Side-chain recognition at an antibody interface with a plasmid stabilization protein

The target is a plasmid stabilization protein from Candidatus Giovannonibacteria, or possibly one domain of it: MAEIFIRPRATDGFKSAGKEEQQKIKAAIEVLRNGKLPAHTKKLSGTTSGYRIRVGKWRILFVLWRGEIDIVDIFIKKAKMITKNYSIIK

The starting binder is an antibody Fv with a heavy chain (HC) and a light chain (LC): VH: QVQLQESGPGLVKPSETLSLTCTVSGGSISSENVEWGWIRQPPGKGLEWIGSIYGDGESYYNPSLKSRVTISVDTSKNQFSLKMNSMTAADTAVYYCARRRWILKRRGGYIEIKFEYYWGQGTLVTVSS VL: QSALTQPPSVSGAPGQRVAISCTGSSANFGFFGTVHWYQQLPRTAPKLLIYGNNNRRSGVPDRFSGSQSGTSASLVITGLQPEDEADYFCQSRSQSSYARVFGTGTKVTVL

Co-folded model of the target and the binder:
């Protein structure tokens, strides 16, 4: 039963998904809201509390921060992934 | 069992500074993974969040009040405090302190997050000449 | 940070259903916003009733339920009882400032 905050970048990514994909992304995030990690969740290298969920081609980046779940980004994985530097991922 | 108690003056003159203290009993204010908050309610009106301070000392304020509010922690007295400058009649309200604590448990491949949430009884502050 | 909008009052006879709306902006709710509901009995501090949109706090009767969709949330009381007469507040968070934002409050009257 965690509070979820979604950042503008993640909101934009979510809006770009089709309805069926949005439902799957929502389902994964509801697992987080209930205080558990979804299937296919991995910790991000070089971060204290950053995580990535895989939902088909989509990736959900979140951080555990002060008892909250901050959804930082929602995007389609590309052939080359650029390392992202998120200043509050610690 | 954790309990919260507000204390401070019931009457403040216009333009003066309000100082309130919340005393924590049955637990340590130095606890990790905690948010200490202040909320107010004018008589017959709704609730307004004033601000919060976290266990690591970082604070966040209601943008409409930010310029005149400070929240601080005194670990030696197991207390946290609200200071609000430039009081007016519109600031007359019941002031509540509150505690939100989270517990992060890691077991195998799972992480669980749980919350405890408590309010004090409230203290009425009247701003009047 | 505008308050969340609630109707000022709703009423019902014992046994009836009442619903309390809580409406905000996309900045308060977004697609994944979290809404809590508080019950405030006269001359008492508010008490958490529903958290995380639809989870009842321990000891809260089944007749209380919550939901959230889009920029709106709802608290429903079925089988209305005289002890349910109270003020009810929703609360969410601003996504721009992390501020906790309360609703304007709804008085429930049991006829």
């Amino acid at each position: 039963m965690a509070e979820i905050f979604i950042r503008p970048r993640a909101t934009d990514g979510f809006k770009s998904a089709g309805k069926e994909e949005q439902q799957k992304i929502k389902a994964a995030i509801e697992v987080l809201r209930n205080g558990k990690l979804p299937a296919h969740t991995k910790k991000l290298s070089g971060t204290t509390s950053g995580y990535r969920i895989r939902v088909g081609k989509w990736r959900i980046l979140f951080v555990l921060w002060r008892g909250e779940i901050d959804i930082v980004d929602i995007f389609i994985k590309k052939a080359k992934m650029i390392t992202k530097n998120y200043s509050i991922i610690k | 069992q954790v309990q919260l108690q507000e204390s401070g003056p019931g009457l403040v003159k216009p333009s003066e500074t309000l100082s309130l203290t919340c005393t924590v009993s049955g637990g340590s204010i130095s606890s990790e993974n905690v948010e200490w908050g202040w909320i107010r309610q004018p008589p017959g009106k709704g609730l307004e969040w004033i601000g919060s301070i976290y266990g690591d000392g970082e604070s966040y304020y209601n943008p409409s009040l930010k310029s005149r509010v400070t929240i601080s922690v005194d670990t030696s007295k197991n207390q946290f405090s609200l200071k609000m400058n430039s009081m007016t009649a519109a600031d007359t309200a019941v002031y509540y302190c509150a505690r939100r604590r989270w517990i992060l448990k890691r077991r195998g491949g799972y992480i669980e997050i749980k919350f405890e949430y408590y309010w004090g009884q409230g203290t009425l502050v009247t701003v009047s000449s | 940070q505008s308050a969340l909008t609630q109707p000022p009052s709703v009423s019902g006879a014992p046994g009836q259903r009442v619903a309390i709306s809580c409406t905000g902006s996309s900045a308060n709710f977004g697609f994944f916003g979290t809404v809590h509901w508080y019950q405030q009995l006269p001359r008492t501090a508010p008490k958490l009733l529903i958290y995380g949109n639809n989870n009842r706090r321990s000891g809260v009767p089944d007749r209380f339920s919550g939901s959230q969709s889009g920029t709106s949330a709802s608290l429903v009381i079925t089988g209305l009882q005289p002890e349910d007469e109270a003020d009810y507040f929703c609360q969410s968070r601003s996504q721009s400032s992390y501020a906790r934002v309360f609703g304007t409050g709804t008085k429930v009257t049991v006829l």

Numbering is sequential along each chain, and residues without an HC or LC prefix belong to the target. All structures and binding outcomes described here are computed, not measured.

The site combines strands, helices and loops. At the start, HC CDR-H2 gathers around target R66, while CDR-H3 reaches L37, Y51 and L64. LC CDR-L1 lies against the helical residues F14, K26 and I29, and CDR-L3 meets F5 and the acidic E3 and E68. Each candidate is compared with the parent, the best design up to that point.

The first candidate carries HC G109I, in CDR-H3, and its predicted effect is neutral. The glycine only grazes target L37, whereas the isoleucine forms a main-chain hydrogen bond with it. Such a bond needs no particular side chain, and the added bulk brings no evident benefit. The parent is unchanged.

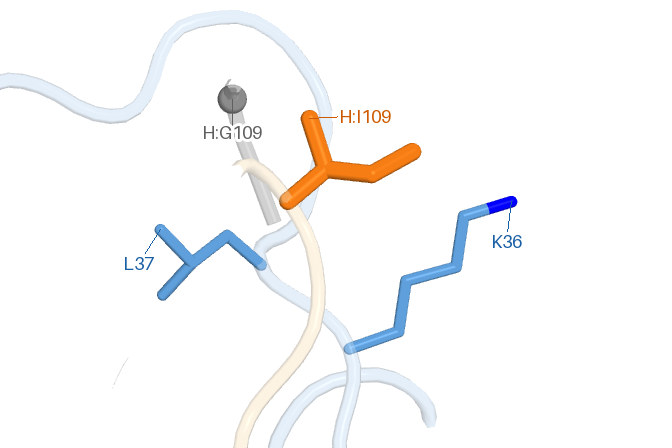
HC G109I beside target K36 and L37, with the old side chain in gray, the new one in orange and target residues in blue. Dashes in these pictures mark polar contacts in a single prediction; the text follows the consensus of the predictions, so the two can differ.

LC Q95G, in CDR-L3, is predicted to improve binding. The glutamine rests against target F5; the glycine instead makes a main-chain hydrogen bond with I6. The binder shifts, and HC W102 leaves R66 for A2 and E3. Removing the side chain probably lets the loop approach the target strand closely enough for the backbones to pair. This candidate becomes the parent.

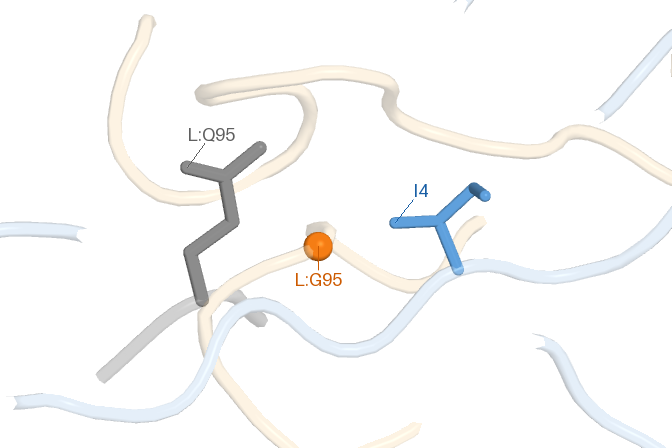
LC Q95G near target I4, with the old binder laid onto the new pose.

HC R106K together with LC R93S is predicted to bind far worse. In CDR-H3, HC R106 lies against target L37 and Y51, but the lysine hardly reaches Y51. In CDR-L3, LC R93 forms salt bridges with E3 and E68 and bonds to the I4 backbone, while serine offers only a hydrogen bond to E3. Losing positive charge beside these acids is a plausible cause, although the pair cannot be separated here. Both mutations are discarded.

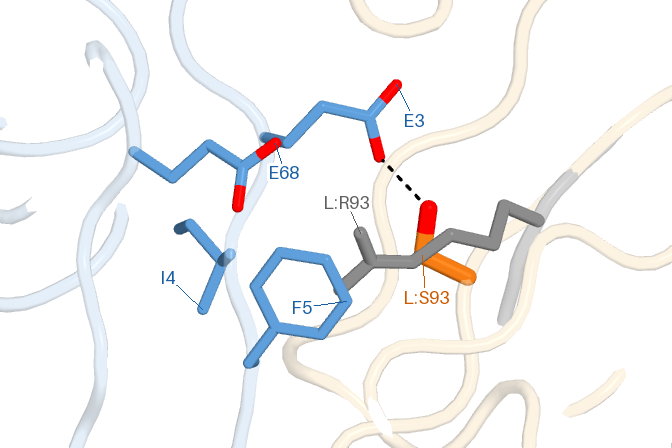
LC R93S with target E3, I4, F5 and E68.

With LC Y98P, in CDR-L3, the candidate ranks lower. The tyrosine sits against target F5, whereas the proline touches W65 in a shifted pose that costs HC W102 its hydrogen bond to E3. Proline removes an aromatic surface and restricts the backbone, and either could contribute. The tyrosine stays.

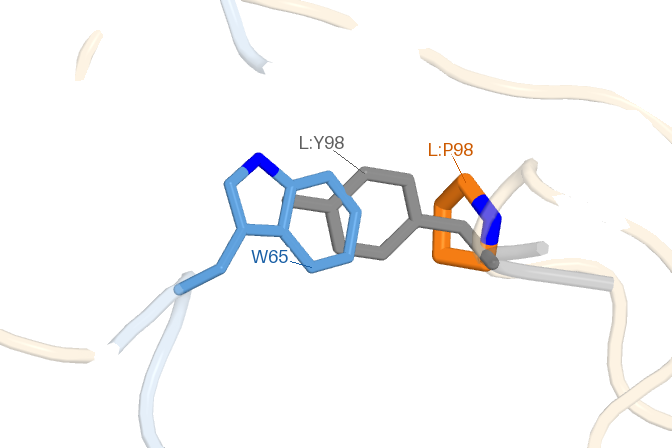
LC Y98P beside target W65, with the old binder laid onto the new pose.

The neighboring mutation LC S97R is predicted to impair binding. The serine scarcely meets target F5. Arginine reaches F5 and W65 and forms a salt bridge with D70, but it also comes close to the positive R7. The binder moves, and HC W102 loses A2 and E3. Repulsion and displacement may outweigh the new ion pair, and the parent stands.

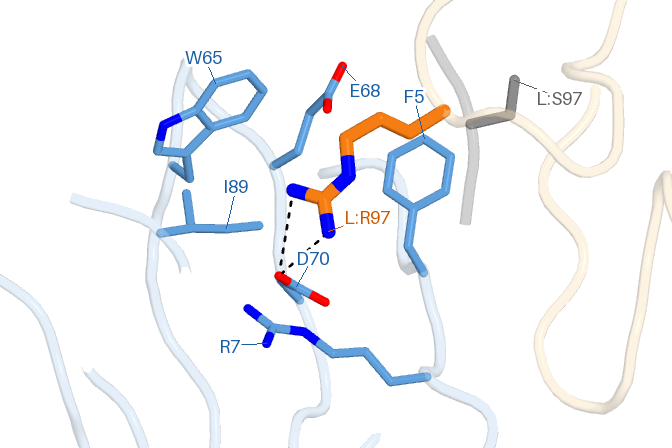
LC S97R among target F5, R7, W65, E68, D70 and I89, with the old binder laid onto the new pose.

LC F32M combined with LC G52I is predicted to bind better. In CDR-L1, the phenylalanine spreads across target I4, I6, K26, I29, E30 and R33, while methionine touches just K26 and I29. In CDR-L2, the glycine's main-chain bond to M1 gives way to isoleucine contacts with M1, A2, E3 and R33. The pose shifts, and HC R100 gains a salt bridge with E68 and a bond to the R66 backbone. A flexible side chain at the helix and added surface at the N-terminus may both help. Both mutations enter the new parent.

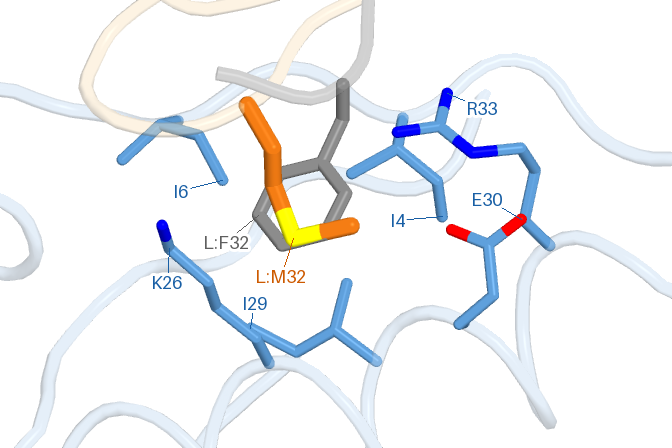
LC F32M with target I4, I6, K26, I29, E30 and R33.

For HC Y60F with LC S92E, the predicted effect is negative. In CDR-H2, either ring at HC 60 lies against target W65. In CDR-L3, the serine brushes F5, but the glutamate finds no lasting partner, and LC T34 loses its hydrogen bond to R33. The missing hydroxyl or the added charge could be responsible; neither mutation is retained.

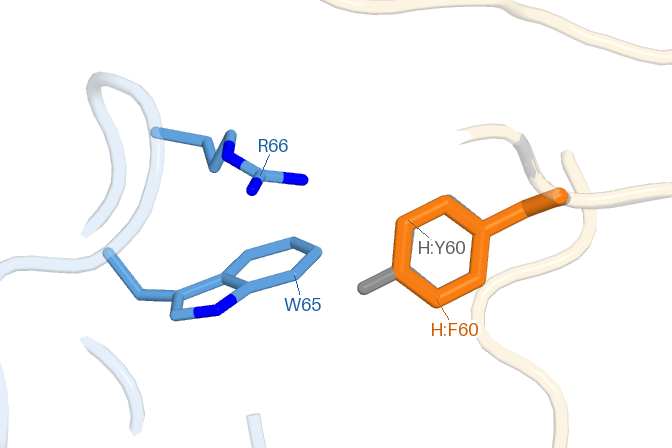
HC Y60F beside target W65 and R66.

HC R106S ranks about level with the parent. The arginine hydrogen-bonds to target Y51 and touches L64, while serine makes only a glancing contact with Y51. Elsewhere, contacts with R66 and E3 are gained as others with E68, I4 and R33 disappear. This arginine appears dispensable, but with no advantage to the change, the parent keeps it.

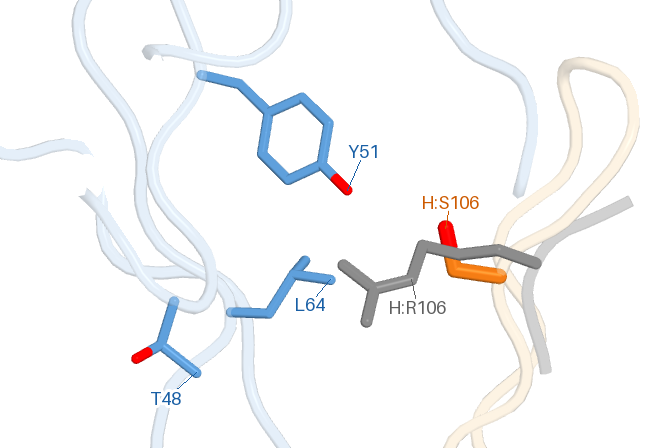
HC R106S with target T48, Y51 and L64.

HC I111S paired with LC I52W is predicted to impair binding severely. In CDR-H3, HC I111 fits against target L37, F62 and L64 and makes a main-chain bond with G35. The small, polar serine leaves this hydrophobic patch largely uncovered. Tryptophan at LC 52 keeps the isoleucine's contacts with M1, A2 and E3 but loses R33. The uncovered patch is a likely cost, though the larger ring may share the blame. Both are dropped.

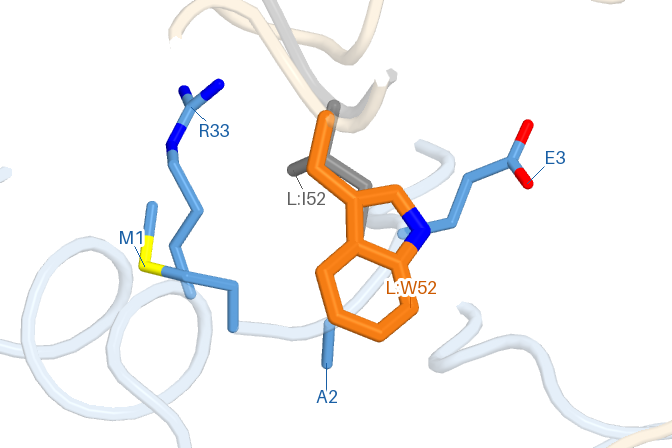
LC I52W with target M1, A2, E3 and R33.

The candidate with LC G33A and LC S92D ranks far lower. In CDR-L1, alanine preserves the glycine's backbone hydrogen bond to target R33. Aspartate at LC 92 gives up the serine's faint contact with F5 and gains no stable replacement. Next to it, LC R93 loses W65 and its salt bridge with D70. An acid may disturb that arginine, or the added methyl may strain CDR-L1. The parent remains.

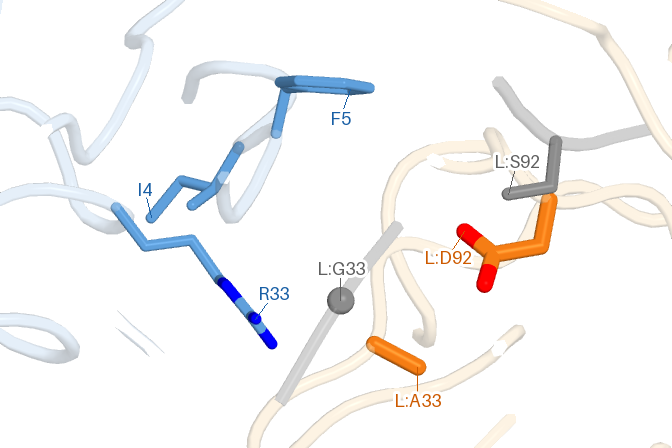
LC G33A and LC S92D with target I4, F5 and R33.

HC W102Y with LC N55Y is predicted to bind worse. Both CDR-H3 aromatics lie against target R66 and G67, and both CDR-L2 residues touch M1. Hydrogen bonds to Y51 and R33 and a salt bridge to E68 vanish elsewhere, while R66 gains contacts. The unchanged local partners do not explain the result, and neither mutation is kept.

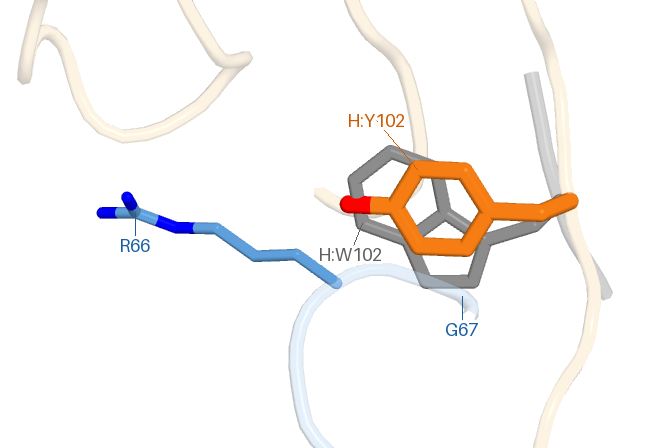
HC W102Y beside target R66 and G67.

LC M32F, which restores the starting residue, has a strongly negative predicted effect. Methionine touches target K26 and I29, whereas phenylalanine reaches I4, I6, I29, E30 and R33. Meanwhile, LC F31 loses I74 and LC R93 loses W65. The rigid ring touches more of the target but may prevent its neighbors from settling. This single mutation supports methionine, at least alongside LC I52, and methionine stays.

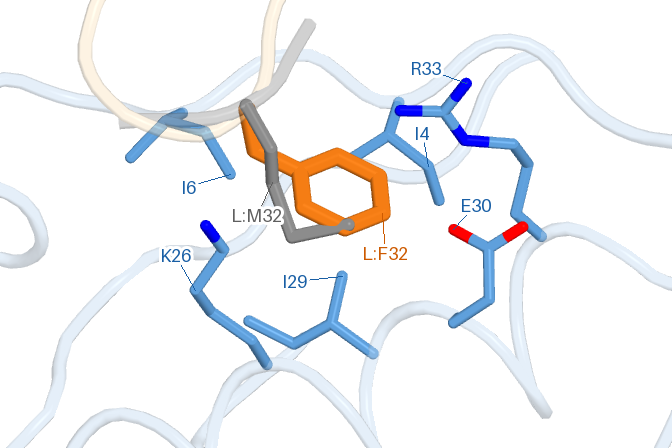
LC M32F with target I4, I6, K26, I29, E30 and R33.

LC S92P ranks lower. The serine's marginal contact with target F5 is lost, and proline makes no persistent contact of its own. HC R100 also loses its bonds to R66 and E68. Since candidates with glutamate, aspartate or proline here all fall behind, the serine may serve mainly to maintain the shape of CDR-L3. It is retained.

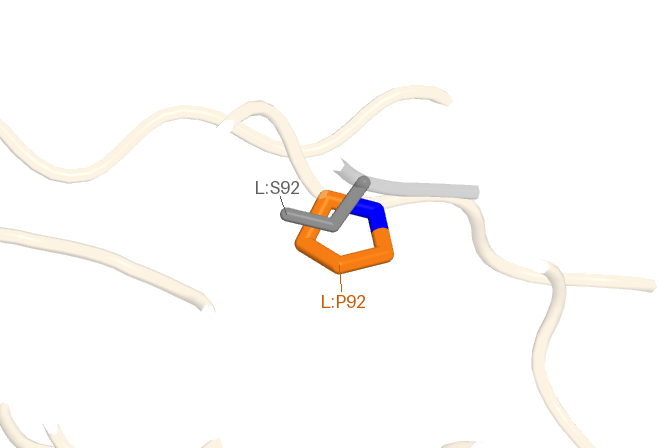
LC S92P, with the old binder laid onto the new pose and no target residue close enough to draw.

HC I111D is predicted to impair binding. The isoleucine's fit against target L37, F62 and L64 and its bond to G35 are replaced by slight contact with G35, K36 and L37. The main-chain bond from HC G109 to L37 goes too. A carboxylate is costly to strip of water and probably a poor match for this nonpolar surface, so the isoleucine remains.

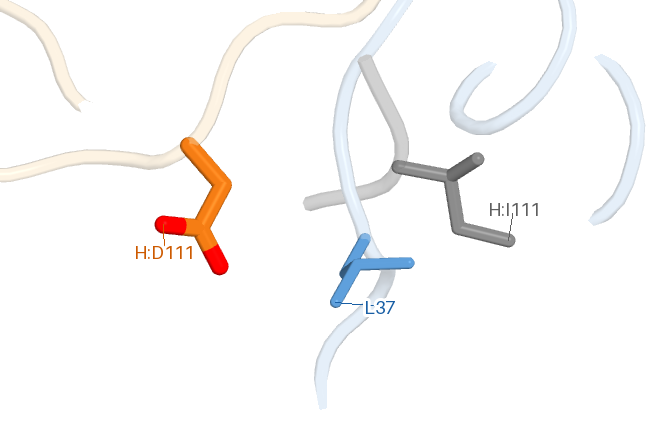
HC I111D beside target L37, with the old binder laid onto the new pose.

LC R93V is predicted to bind much worse. In this parent the arginine lies along target F5 and W65 and forms salt bridges with E68 and D70, despite the nearby R7. Valine touches only E3 and F5. Together with the earlier serine candidate, this suggests a need for both length and positive charge. The mutation is rejected.

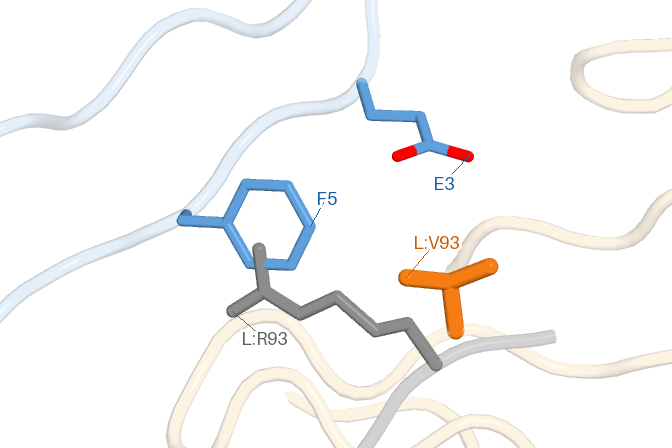
LC R93V with target E3 and F5, with the old binder laid onto the new pose.

For HC I111F with LC G33W, the predicted effect is negative. Phenylalanine keeps the isoleucine's bond to target G35 and contact with L37, but exchanges F62 and L64 for L32, K36 and I69. Tryptophan loses the glycine's backbone bond to R33, and LC R93 loses W65 and D70. Either bulky ring may fit poorly, and the parent is unchanged.

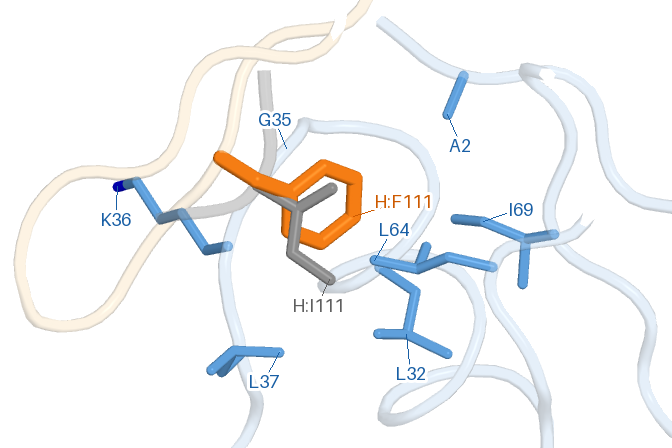
HC I111F among target A2, L32, G35, K36, L37, L64 and I69.

The best design carries LC F32M, LC G52I and LC Q95G, with the HC unaltered. It has a confidently modelled interface and is predicted to bind far better than the start.

Its sequence is: VH: QVQLQESGPGLVKPSETLSLTCTVSGGSISSENVEWGWIRQPPGKGLEWIGSIYGDGESYYNPSLKSRVTISVDTSKNQFSLKMNSMTAADTAVYYCARRRWILKRRGGYIEIKFEYYWGQGTLVTVSS VL: QSALTQPPSVSGAPGQRVAISCTGSSANFGFMGTVHWYQQLPRTAPKLLIYINNNRRSGVPDRFSGSQSGTSASLVITGLQPEDEADYFCQSRSGSSYARVFGTGTKVTVL

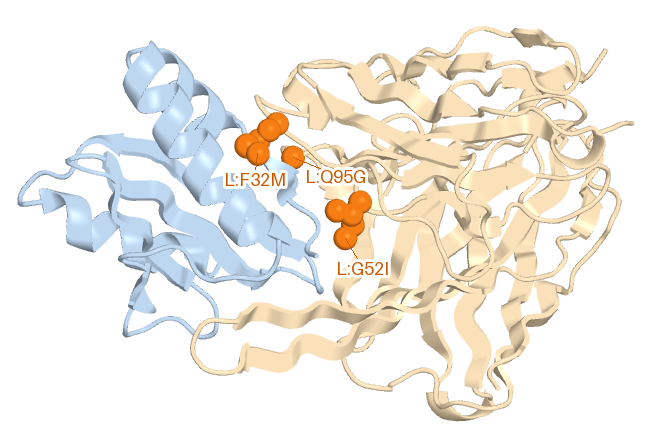
The final complex, with the target in pale blue, the binder in pale orange and side chains that differ from the start as orange spheres.

Against this target, the predictions favor a long, positive side chain at LC 93, facing target E68 and D70, and an aliphatic one such as isoleucine at HC 111, covering L37, F62 and L64. They favor flexible methionine at LC 32 against K26 and I29, accompanied by isoleucine at LC 52 against the N-terminus, although that isoleucine is never tested alone. In CDR-L3 they prefer glycine at LC 95, serine at LC 92 and LC 97, and tyrosine at LC 98. HC Y54, D56 and E58 surround target R66 with an aromatic ring and acids, an arrangement that persists but is not tested. HC 106 and HC 109 tolerate the single mutations tried.

The predictions disfavor charge at the hydrophobic patch, arginine at LC 97 near target R7, proline at LC 92 or LC 98, and phenylalanine at LC 32. Acids at LC 92 and larger residues at LC 33 are also suspect, on evidence from paired mutations only. An added contact is favored only when the rest of the interface can accommodate it.